Substitutions in a minibinder against a Eubacteriales helix-turn-helix regulator

The target was a helix-turn-helix transcriptional regulator from Eubacteriales, and the sequence used may be just one domain of it. Its binding site was a largely helical surface, with a hydrophobic patch beside several acidic side chains and the C-terminus at one edge. Every structure and binding outcome described here was computed, and nothing was measured.

Target sequence: MPRNATKAADNVFYLARKAAEKCNDHLGIREGAAEETGIDRTRLARIEAGVLVPYPEEVLMMAHAYQAPQLCNHYCASLCPLGKKTIPPCELLQIDRLALKVMSAMQGASCVQQIILEIAGDGQITQDEVPQLEQVMKNLEAMERASMELRLWMQKYVGQ

Starting binder, 64 residues: MSRRERRLRRAREAYRLAFIAYALGKYRLLNGEGSRRDLRRFLRKVRRMMREANREMRRLERSQ

In silico complex, binder last:
Amino acid sequence: MPRNATKAADNVFYLARKAAEKCNDHLGIREGAAEETGIDRTRLARIEAGVLVPYPEEVLMMAHAYQAPQLCNHYCASLCPLGKKTIPPCELLQIDRLALKVMSAMQGASCVQQIILEIAGDGQITQDEVPQLEQVMKNLEAMERASMELRLWMQKYVGQ
Amino acid sequence: MSRRERRLRRAREAYRLAFIAYALGKYRLLNGEGSRRDLRRFLRKVRRMMREANREMRRLERSQ
């Protein structure tokens, strides 16, 4: 049985619009959102239902109109075939969760320095160093994600 | 950061965002991608946003 409402209820563009309604009640209906974003009402409905992937410029306008900078990360990390390979998915976190993620990422970073110095010193990677490189990659990815999530928080709450 | 500085930063960000959105939307219009009517409507909104951001930037820079 098709559940278009369930699909819309999970959709990040729909959720962002509904969250923004608290600050701009025109965003409570798609006609108001179409006015604020410049995106046709019917096309917005299809985007929110997951039937259409928005163009990047439409994501920019929605992120601006809804004051939802996380939409740009979502597009790059989850909807763009290129970005899926390199951009970590990020969340707009509450400050206490964000602080814990930053602290956890920093705790993991201390071993990265030593491994990188060893690799730079001889320029070769041996088979027994592959697990250490994998750990380096994991630690650096955690730091990258934490940095991006802090930037999202700053964009949402400080830049306003 | 002062209120004036914060407002100026927001206006500059809005201008840059609108410029990018306009360039991408214009590209799609010129290449016949999507609905021509919808794209023209989108571009009018984006161009208005860009002009408003530019006016705000000039106003804040003049008030020094």
């Amino acid at each position: 049985m098709p559940r278009n409402a369930t699909k819309a209820a999970d959709n990040v563009f729909y959720l962002a619009r509904k969250a923004a309604e608290k600050c701009n009640d025109h965003l409570g209906i798609r006609e108001g959102a179409a006015e604020e974003t410049g995106i046709d009402r019917t096309r917005l409905a299809r985007i929110e239902a997951g039937v259409l992937v928005p163009y990047p410029e439409e994501v920019l306008m929605m992120a601006h109109a809804y004051q939802a900078p996380q939409l740009c990360n979502h597009y790059c990390a989850s909807l763009c075939p290129l970005g899926k390979k390199t951009i970590p998915p990020c969340e707009l976190l509450q400050i206490d969760r964000l602080a814990l993620k930053v602290m956890s990422a920093m705790q993991g970073a201390s071993c990265v320095q030593q491994i990188i110095l060893e690799i730079a010193g001889d320029g070769q990677i041996t088979q027994d160093e592959v697990p250490q490189l994998e750990q380096v990659m994991k630690n650096l990815e955690a730091m990258e994600r934490a940095s991006m999530e802090l930037r999202l928080w700053m964009q949402k709450y400080v830049g306003q | 950061m002062s209120r004036r500085e914060r407002r100026l930063r927001r206006a500059r960000e809005a201008y840059r965002l609108a410029f990018i959105a306009y360039a991408l939307g214009k590209y799609r219009l010129l290449n016949g991608e999507g609905s021509r009517r919808d794209l023209r409507r989108f571009l009018r909104k984006v161009r208005r946003m860009m002009r408003e951001a530019n006016r705000e930037m000039r106003r804040l820079e003049r008030s020094q």

The binder presented two helices. In the starting model, their nonpolar side chains covered target L60, M61 and H64, while binder R28 and R41 paired with target E57 and D40, respectively. Each variant was built on the current lead, initially this starting design, and compared with it.

1. R10H/V46F changed both binder helices. In helix 1, R10 had rested against target G159 and Q160 and hydrogen-bonded to their backbone; in helix 2, V46 had packed against target M61. Swapping in this pair was predicted to leave a much weaker binder. No reliable pose emerged, so the new contacts could not be read. Histidine lacks arginine's reach and phenylalanine needs far more room than valine, so either could have been responsible.

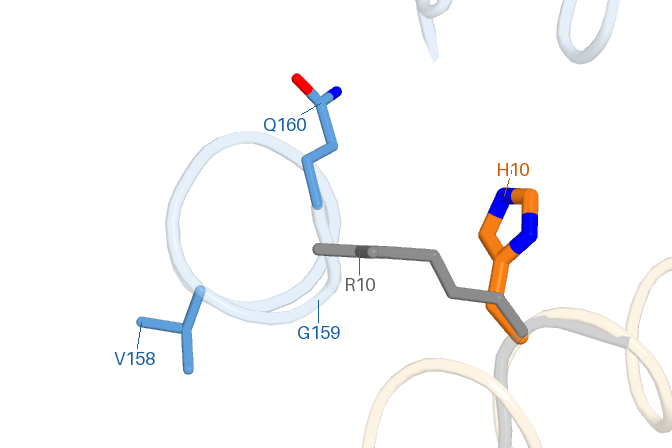
R10H overlaid on the lead's pose near target V158, G159 and Q160, with the old side chain gray, the new one orange and target residues blue. Here and below, any dashes link polar atoms that lie close in one sampled model; some don't hold up in repeat predictions, and the text doesn't count them.

2. R10M/I20V replaced the same arginine, along with the helix 1 isoleucine that lay against target L60. With these substitutions, the modelled complex seemed far more loosely bound, and again the binder could not be placed with confidence. Methionine keeps much of arginine's length but has no charge or side-chain hydrogen-bond donor, while valine might fall short of L60. Their effects could not be separated.

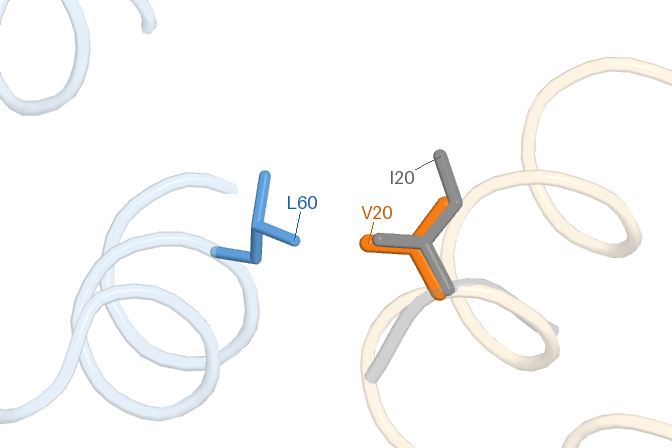
I20V overlaid on the lead's pose beside target L60.

3. R28N/F42L altered two well-connected binder residues. R28, in helix 1, had packed against target Y55 and E57 and formed a salt bridge with the latter. F42, in helix 2, had spanned target G38, I39, E57, E58 and M61. In this mutant, predicted binding was diminished. The binder adopted another pose, in which neither new residue kept a consistent contact. Asparagine is short and neutral, so losing the salt bridge was a plausible cause, though the smaller residue at 42 might have contributed.

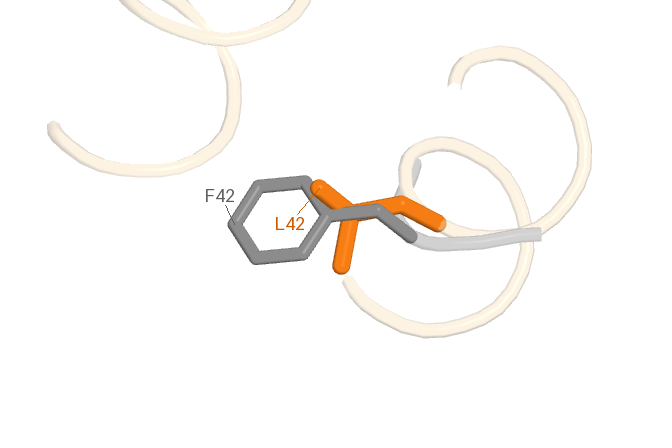
F42L with the old binder overlaid on the variant's pose, where no target residue is near enough to draw.

4. L17E put an acid in helix 1, where leucine had packed against target L60 and H64. This substitution weakened binding in the prediction. Binder E17 only grazed L60; elsewhere, binder A21 picked up target E57 and binder R28 stopped packing against it. A carboxylate is costly to remove from water and was probably poor cover for this hydrophobic patch.

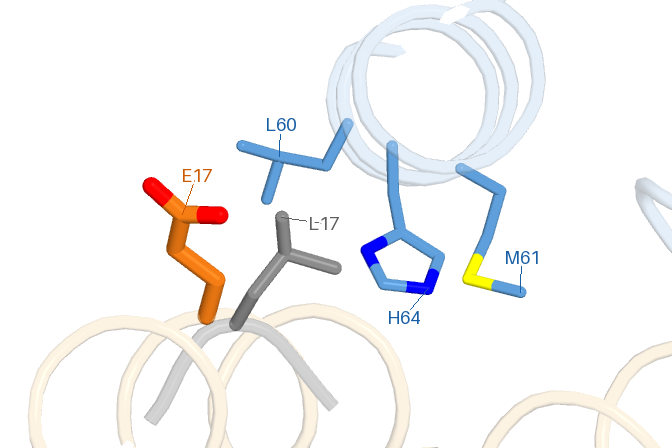
L17E with target L60, M61 and H64.

5. R41V/F42L changed neighbors in helix 2, where R41 had formed the salt bridge with target D40 and F42 had reached from G38 across to M61. The variant came out about even, with no predicted gain or loss, and the lead stayed. V41 just brushed target G38, while L42 held on to G38, E57 and E58. Binder L39 gained target Y55, but packing was lost between binder R10, A21 and R28 and target Q160, M61 and E57, respectively. The D40 salt bridge looked dispensable here, although the leucine could have masked a cost.

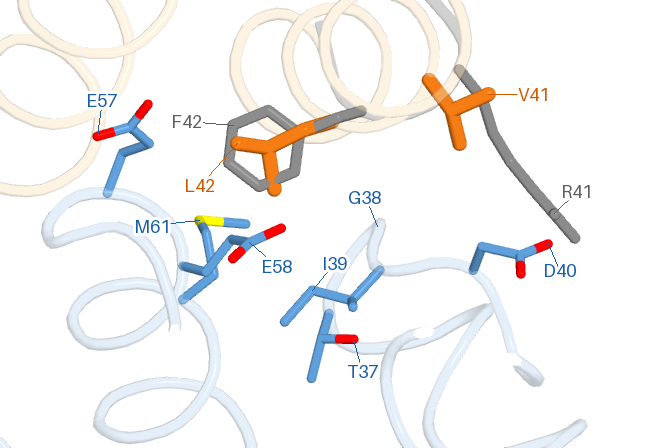
R41V/F42L with target G38, I39, D40, E57, E58 and M61.

6. R28H/R41V replaced the binder arginines that paired with target E57 and D40. The model suggested that this hindered recognition of the target. The pose changed, and neither H28 nor V41 made a lasting contact. Since R41V had been tolerated in variant 5, suspicion fell on the shorter, mostly neutral histidine, though losing both salt bridges together might also have mattered.

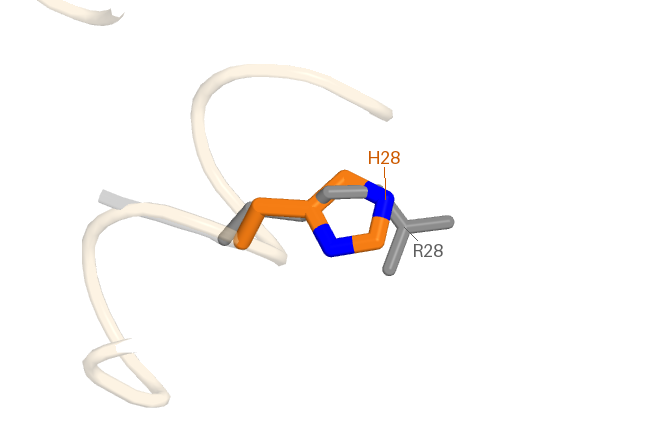
R28H with the old binder overlaid on the variant's pose, with no target residue in drawing range.

7. R10F, on its own, replaced the helix 1 arginine that hydrogen-bonded to the backbone of target G159 and Q160. Swapping in phenylalanine was expected to give a far weaker binder. No trustworthy pose was found, and this time the loss belonged to position 10 alone. An aromatic ring cannot donate arginine's hydrogen bonds, and the polar end of the target chain may have favored a positive charge.

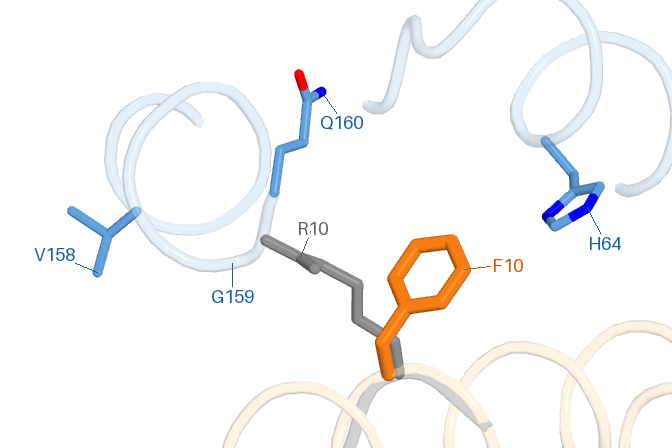
R10F overlaid on the lead's pose near target H64, V158, G159 and Q160.

8. R10L/V46L put leucine in place of the binder residues touching the target's C-terminus and M61. With this pair, the computed complex seemed much more loosely bound and had no dependable pose. Histidine, methionine, phenylalanine and leucine at 10 had all accompanied large losses, consistent with a need for a long, charged donor. The effect of V46L itself remained unknown.

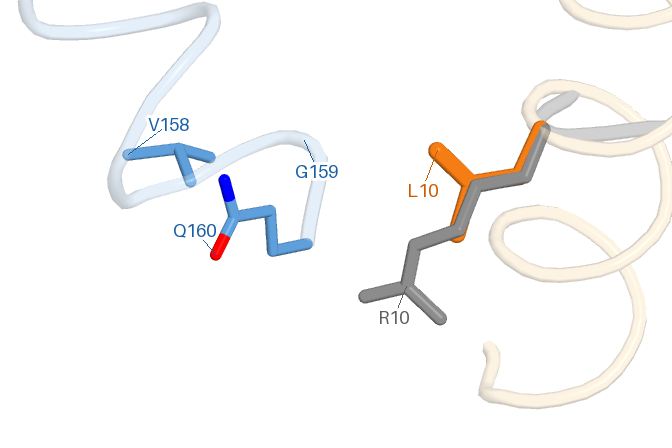
R10L overlaid on the lead's pose near target V158, G159 and Q160.

9. G25A added a methyl group in helix 1, where glycine had only skimmed target E57. Predicted binding was enhanced in this mutant, which became the current lead, so A25 was carried forward. The alanine still made only slight contact with E57, and binder R10 lost its packing against target Q160, so the contacts did not explain the gain. Alanine favors a helix more than glycine does and may have steadied the binding face.

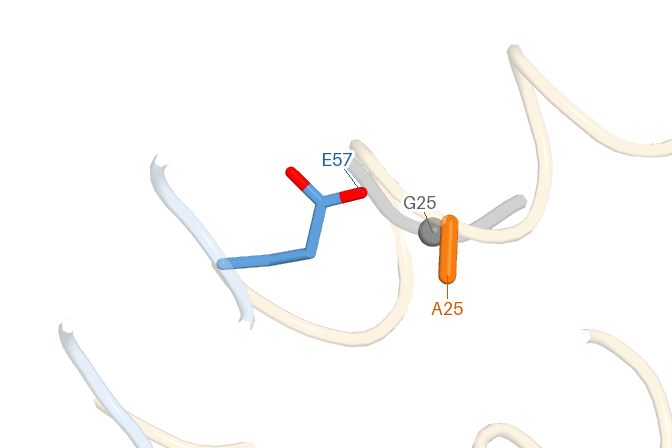
G25A beside target E57.

10. M1L/R28V changed the binder's first residue, which had lightly touched target Q160 from a loop, and the arginine lying against target Y55 and E57. The pair greatly weakened modelled binding. The binder took a different pose, with neither L1 nor V28 in regular contact. Every replacement of R28 had come with a changed pose and a loss, suggesting that its charge and reach helped orient the binder, although it was never substituted alone.

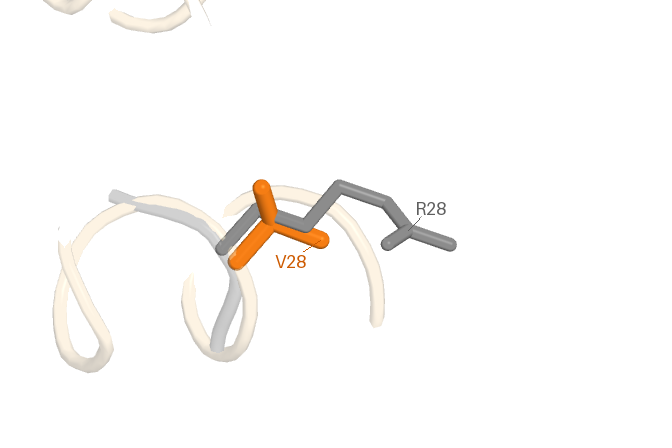
R28V with the old binder overlaid on the variant's pose, where no target residue lies close enough to show.

11. R9A/D38Q replaced a helix 1 arginine that had grazed target G159 and Q160, and a helix 2 aspartate that had pressed against the like-charged target D40. The variant offered no real gain or loss in predicted binding and was not kept. A9 had no persistent contact, while Q38 packed against D40 and hydrogen-bonded to it. Trading repulsion for a hydrogen bond looked favorable, but either the benefit was small or R9A offset it.

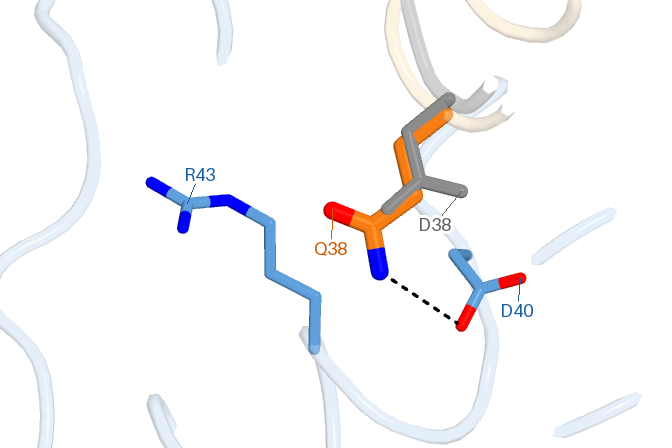
D38Q with target D40 and R43.

12. F42Y/V46S added hydroxyl groups at two helix 2 positions that had both touched target M61, with F42 also covering G38, I39, E57 and E58. The model suggested that this severely hindered recognition. Y42 kept G38, I39 and E58 and hydrogen-bonded to E58, but neither it nor S46 packed against M61. Binder K45 gained hydrogen bonds to the backbone of target E35 and E36, and binder L24 reached target P56, while binder R28 lost its packing on E57. The added polar contacts apparently could not make up for lost nonpolar packing.

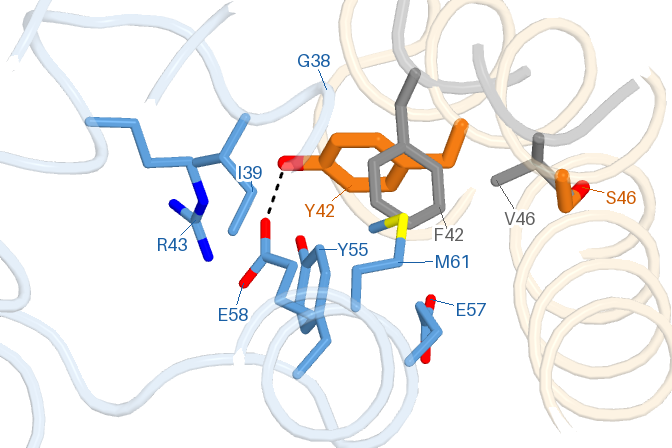
F42Y/V46S with target G38, I39, Y55, E57, E58 and M61.

13. R9L/K45Q replaced the arginine at the fringe of the target's C-terminus and a helix 2 lysine that had lain along target E36, G38 and M61. Swapping in both was predicted to leave a much weaker binder. L9 made no stable contact. Q45 touched G38 and hydrogen-bonded to the E35 backbone but no longer packed against E36 or M61, and binder L17 lost target L60. Since R9A had been tolerated in variant 11, losing lysine's length and charge beside an acidic stretch seemed the likelier cause, though this was not isolated.

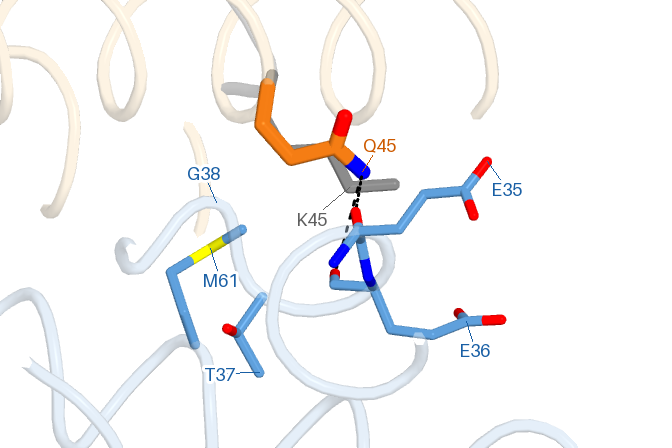
K45Q with target E35, E36, G38 and M61.

14. F42V shrank the helix 2 ring that had covered target G38, I39, E57, E58 and M61. With valine there, the predicted complex seemed more loosely bound. V42 only brushed G38, E57, E58 and M61. Binder A25, S35 and D38 gained contacts with target E57, Y55 and R43, respectively, and D38 was no longer close to target D40, while binder R28 lost its packing on E57. Valine was probably too short to fill the space, and it also suits helices less well.

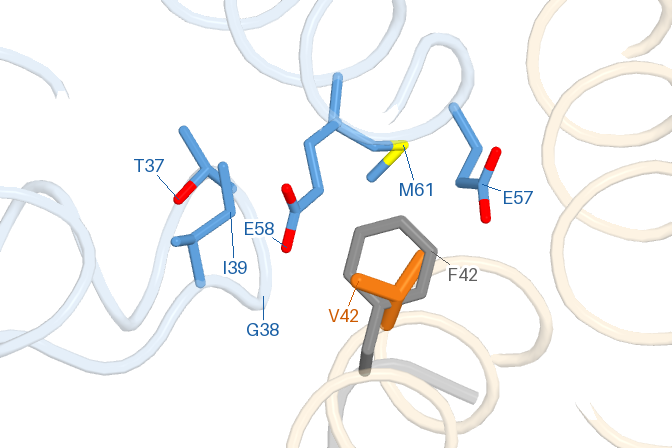
F42V with target G38, I39, E57, E58 and M61.

15. L17F enlarged the helix 1 residue resting on target L60 and H64. In this mutant, computed binding was sharply diminished. F17 touched the same target residues, so the contacts offered no explanation. The rigid ring may have been too bulky to sit comfortably between binder and target.

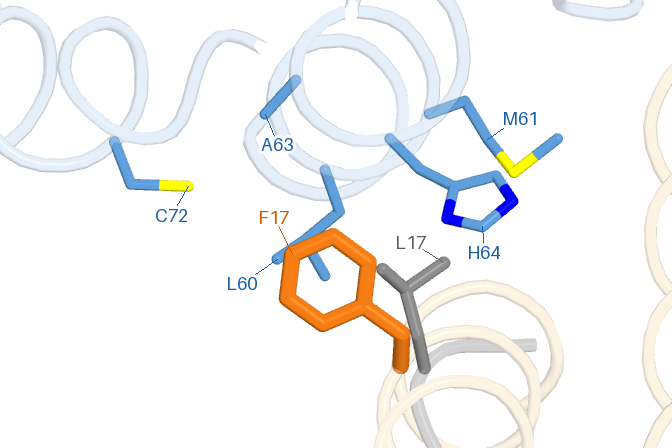
L17F with target L60, M61, A63, H64 and C72.

16. A25M lengthened the helix 1 alanine that had been in slight contact with target E57. The substitution strongly weakened predicted binding. M25 packed against target Y55, E57 and E58, and binder R28, D38 and L39 gained target P56, a salt bridge with R43, and Y55, respectively. However, binder L17 and I20 both came off target L60. Methionine may have acted as a wedge, making contacts at one end of the helix while lifting the other off the hydrophobic patch.

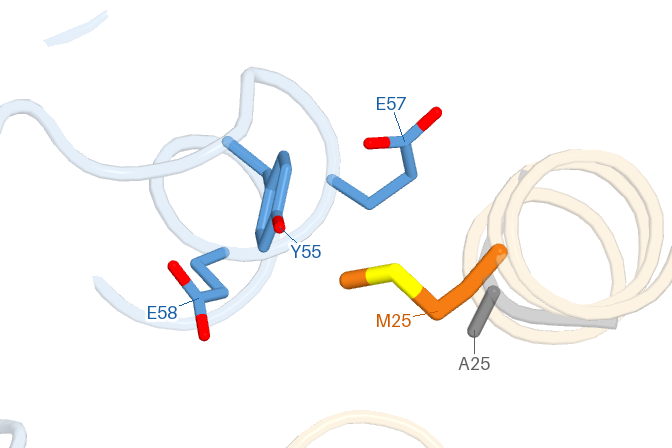
A25M with target Y55, E57 and E58.

17. L17V/F42L trimmed the helix 1 residue on target L60 and H64 and the helix 2 ring spanning target G38 to M61. The variant was a keeper, predicted to bind better, and became the current lead. V17 retained L60 and H64, while L42 packed against G38 and E57. Binder A25 settled onto target E57, the backbone of binder S35 hydrogen-bonded to target Y55, and binder D38 moved from target D40 toward R43. Binder R28 lost its packing on E57 but kept the salt bridge. The smaller side chains may have allowed a closer fit, yet much the same rearrangement had accompanied a loss in variant 14, so it could not explain the gain by itself. Neither substitution was tested alone, and the credit belonged to the pair.

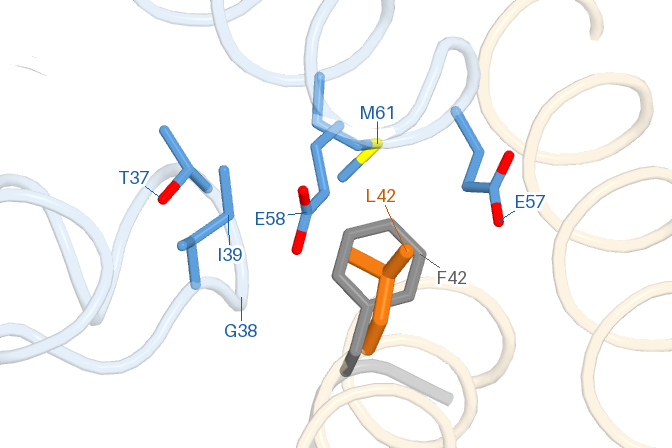
F42L with target G38, I39, E57, E58 and M61.

The best design overall was variant 17, carrying L17V/G25A/F42L. It had a confidently modelled interface and was predicted to bind better than the starting design.

Final binder: MSRRERRLRRAREAYRVAFIAYALAKYRLLNGEGSRRDLRRLLRKVRRMMREANREMRRLERSQ

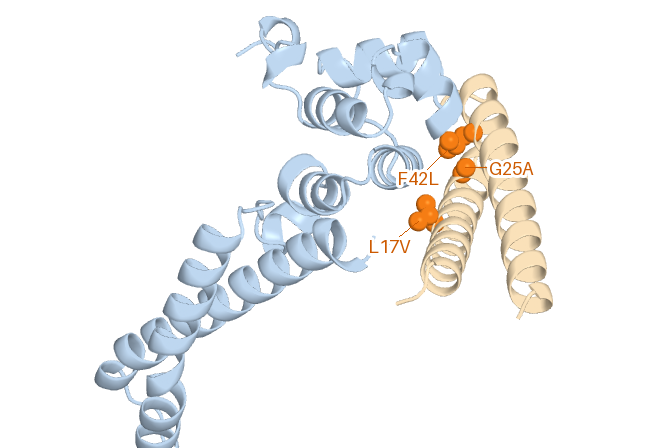
The final complex, with the target pale blue, the binder pale orange and the side chains that differ from the start as orange spheres.

For this target, the predictions favored a nonpolar center of modestly sized side chains. Binder V17 and I20 covered target L60, binder A21, V46 and M49 covered M61, and V17 and M49 also met H64. Position 17 accepted leucine or, alongside L42, valine, but neither an acid nor phenylalanine. Position 42 suited phenylalanine or leucine, with valine apparently too small. Near target E57, binder L24 supplied packing, and position 25 did best as alanine.

Around that center, the models favored long, positive side chains: binder R28 against target Y55 and E57, and binder K45 along target E35 and E36, though both were only tested in pairs. Binder R10 also looked worth keeping, even though R9 made the hydrogen bond to target G159 in the final model. The final salt bridges from binder D38 and R41 to target R43 and D40 came from positions that seemed more forgiving. The predictions argued against stripping charge from 10, 28 or 45, adding bulk at 17 or 25, and trading nonpolar cover of target L60 and M61 for polar groups.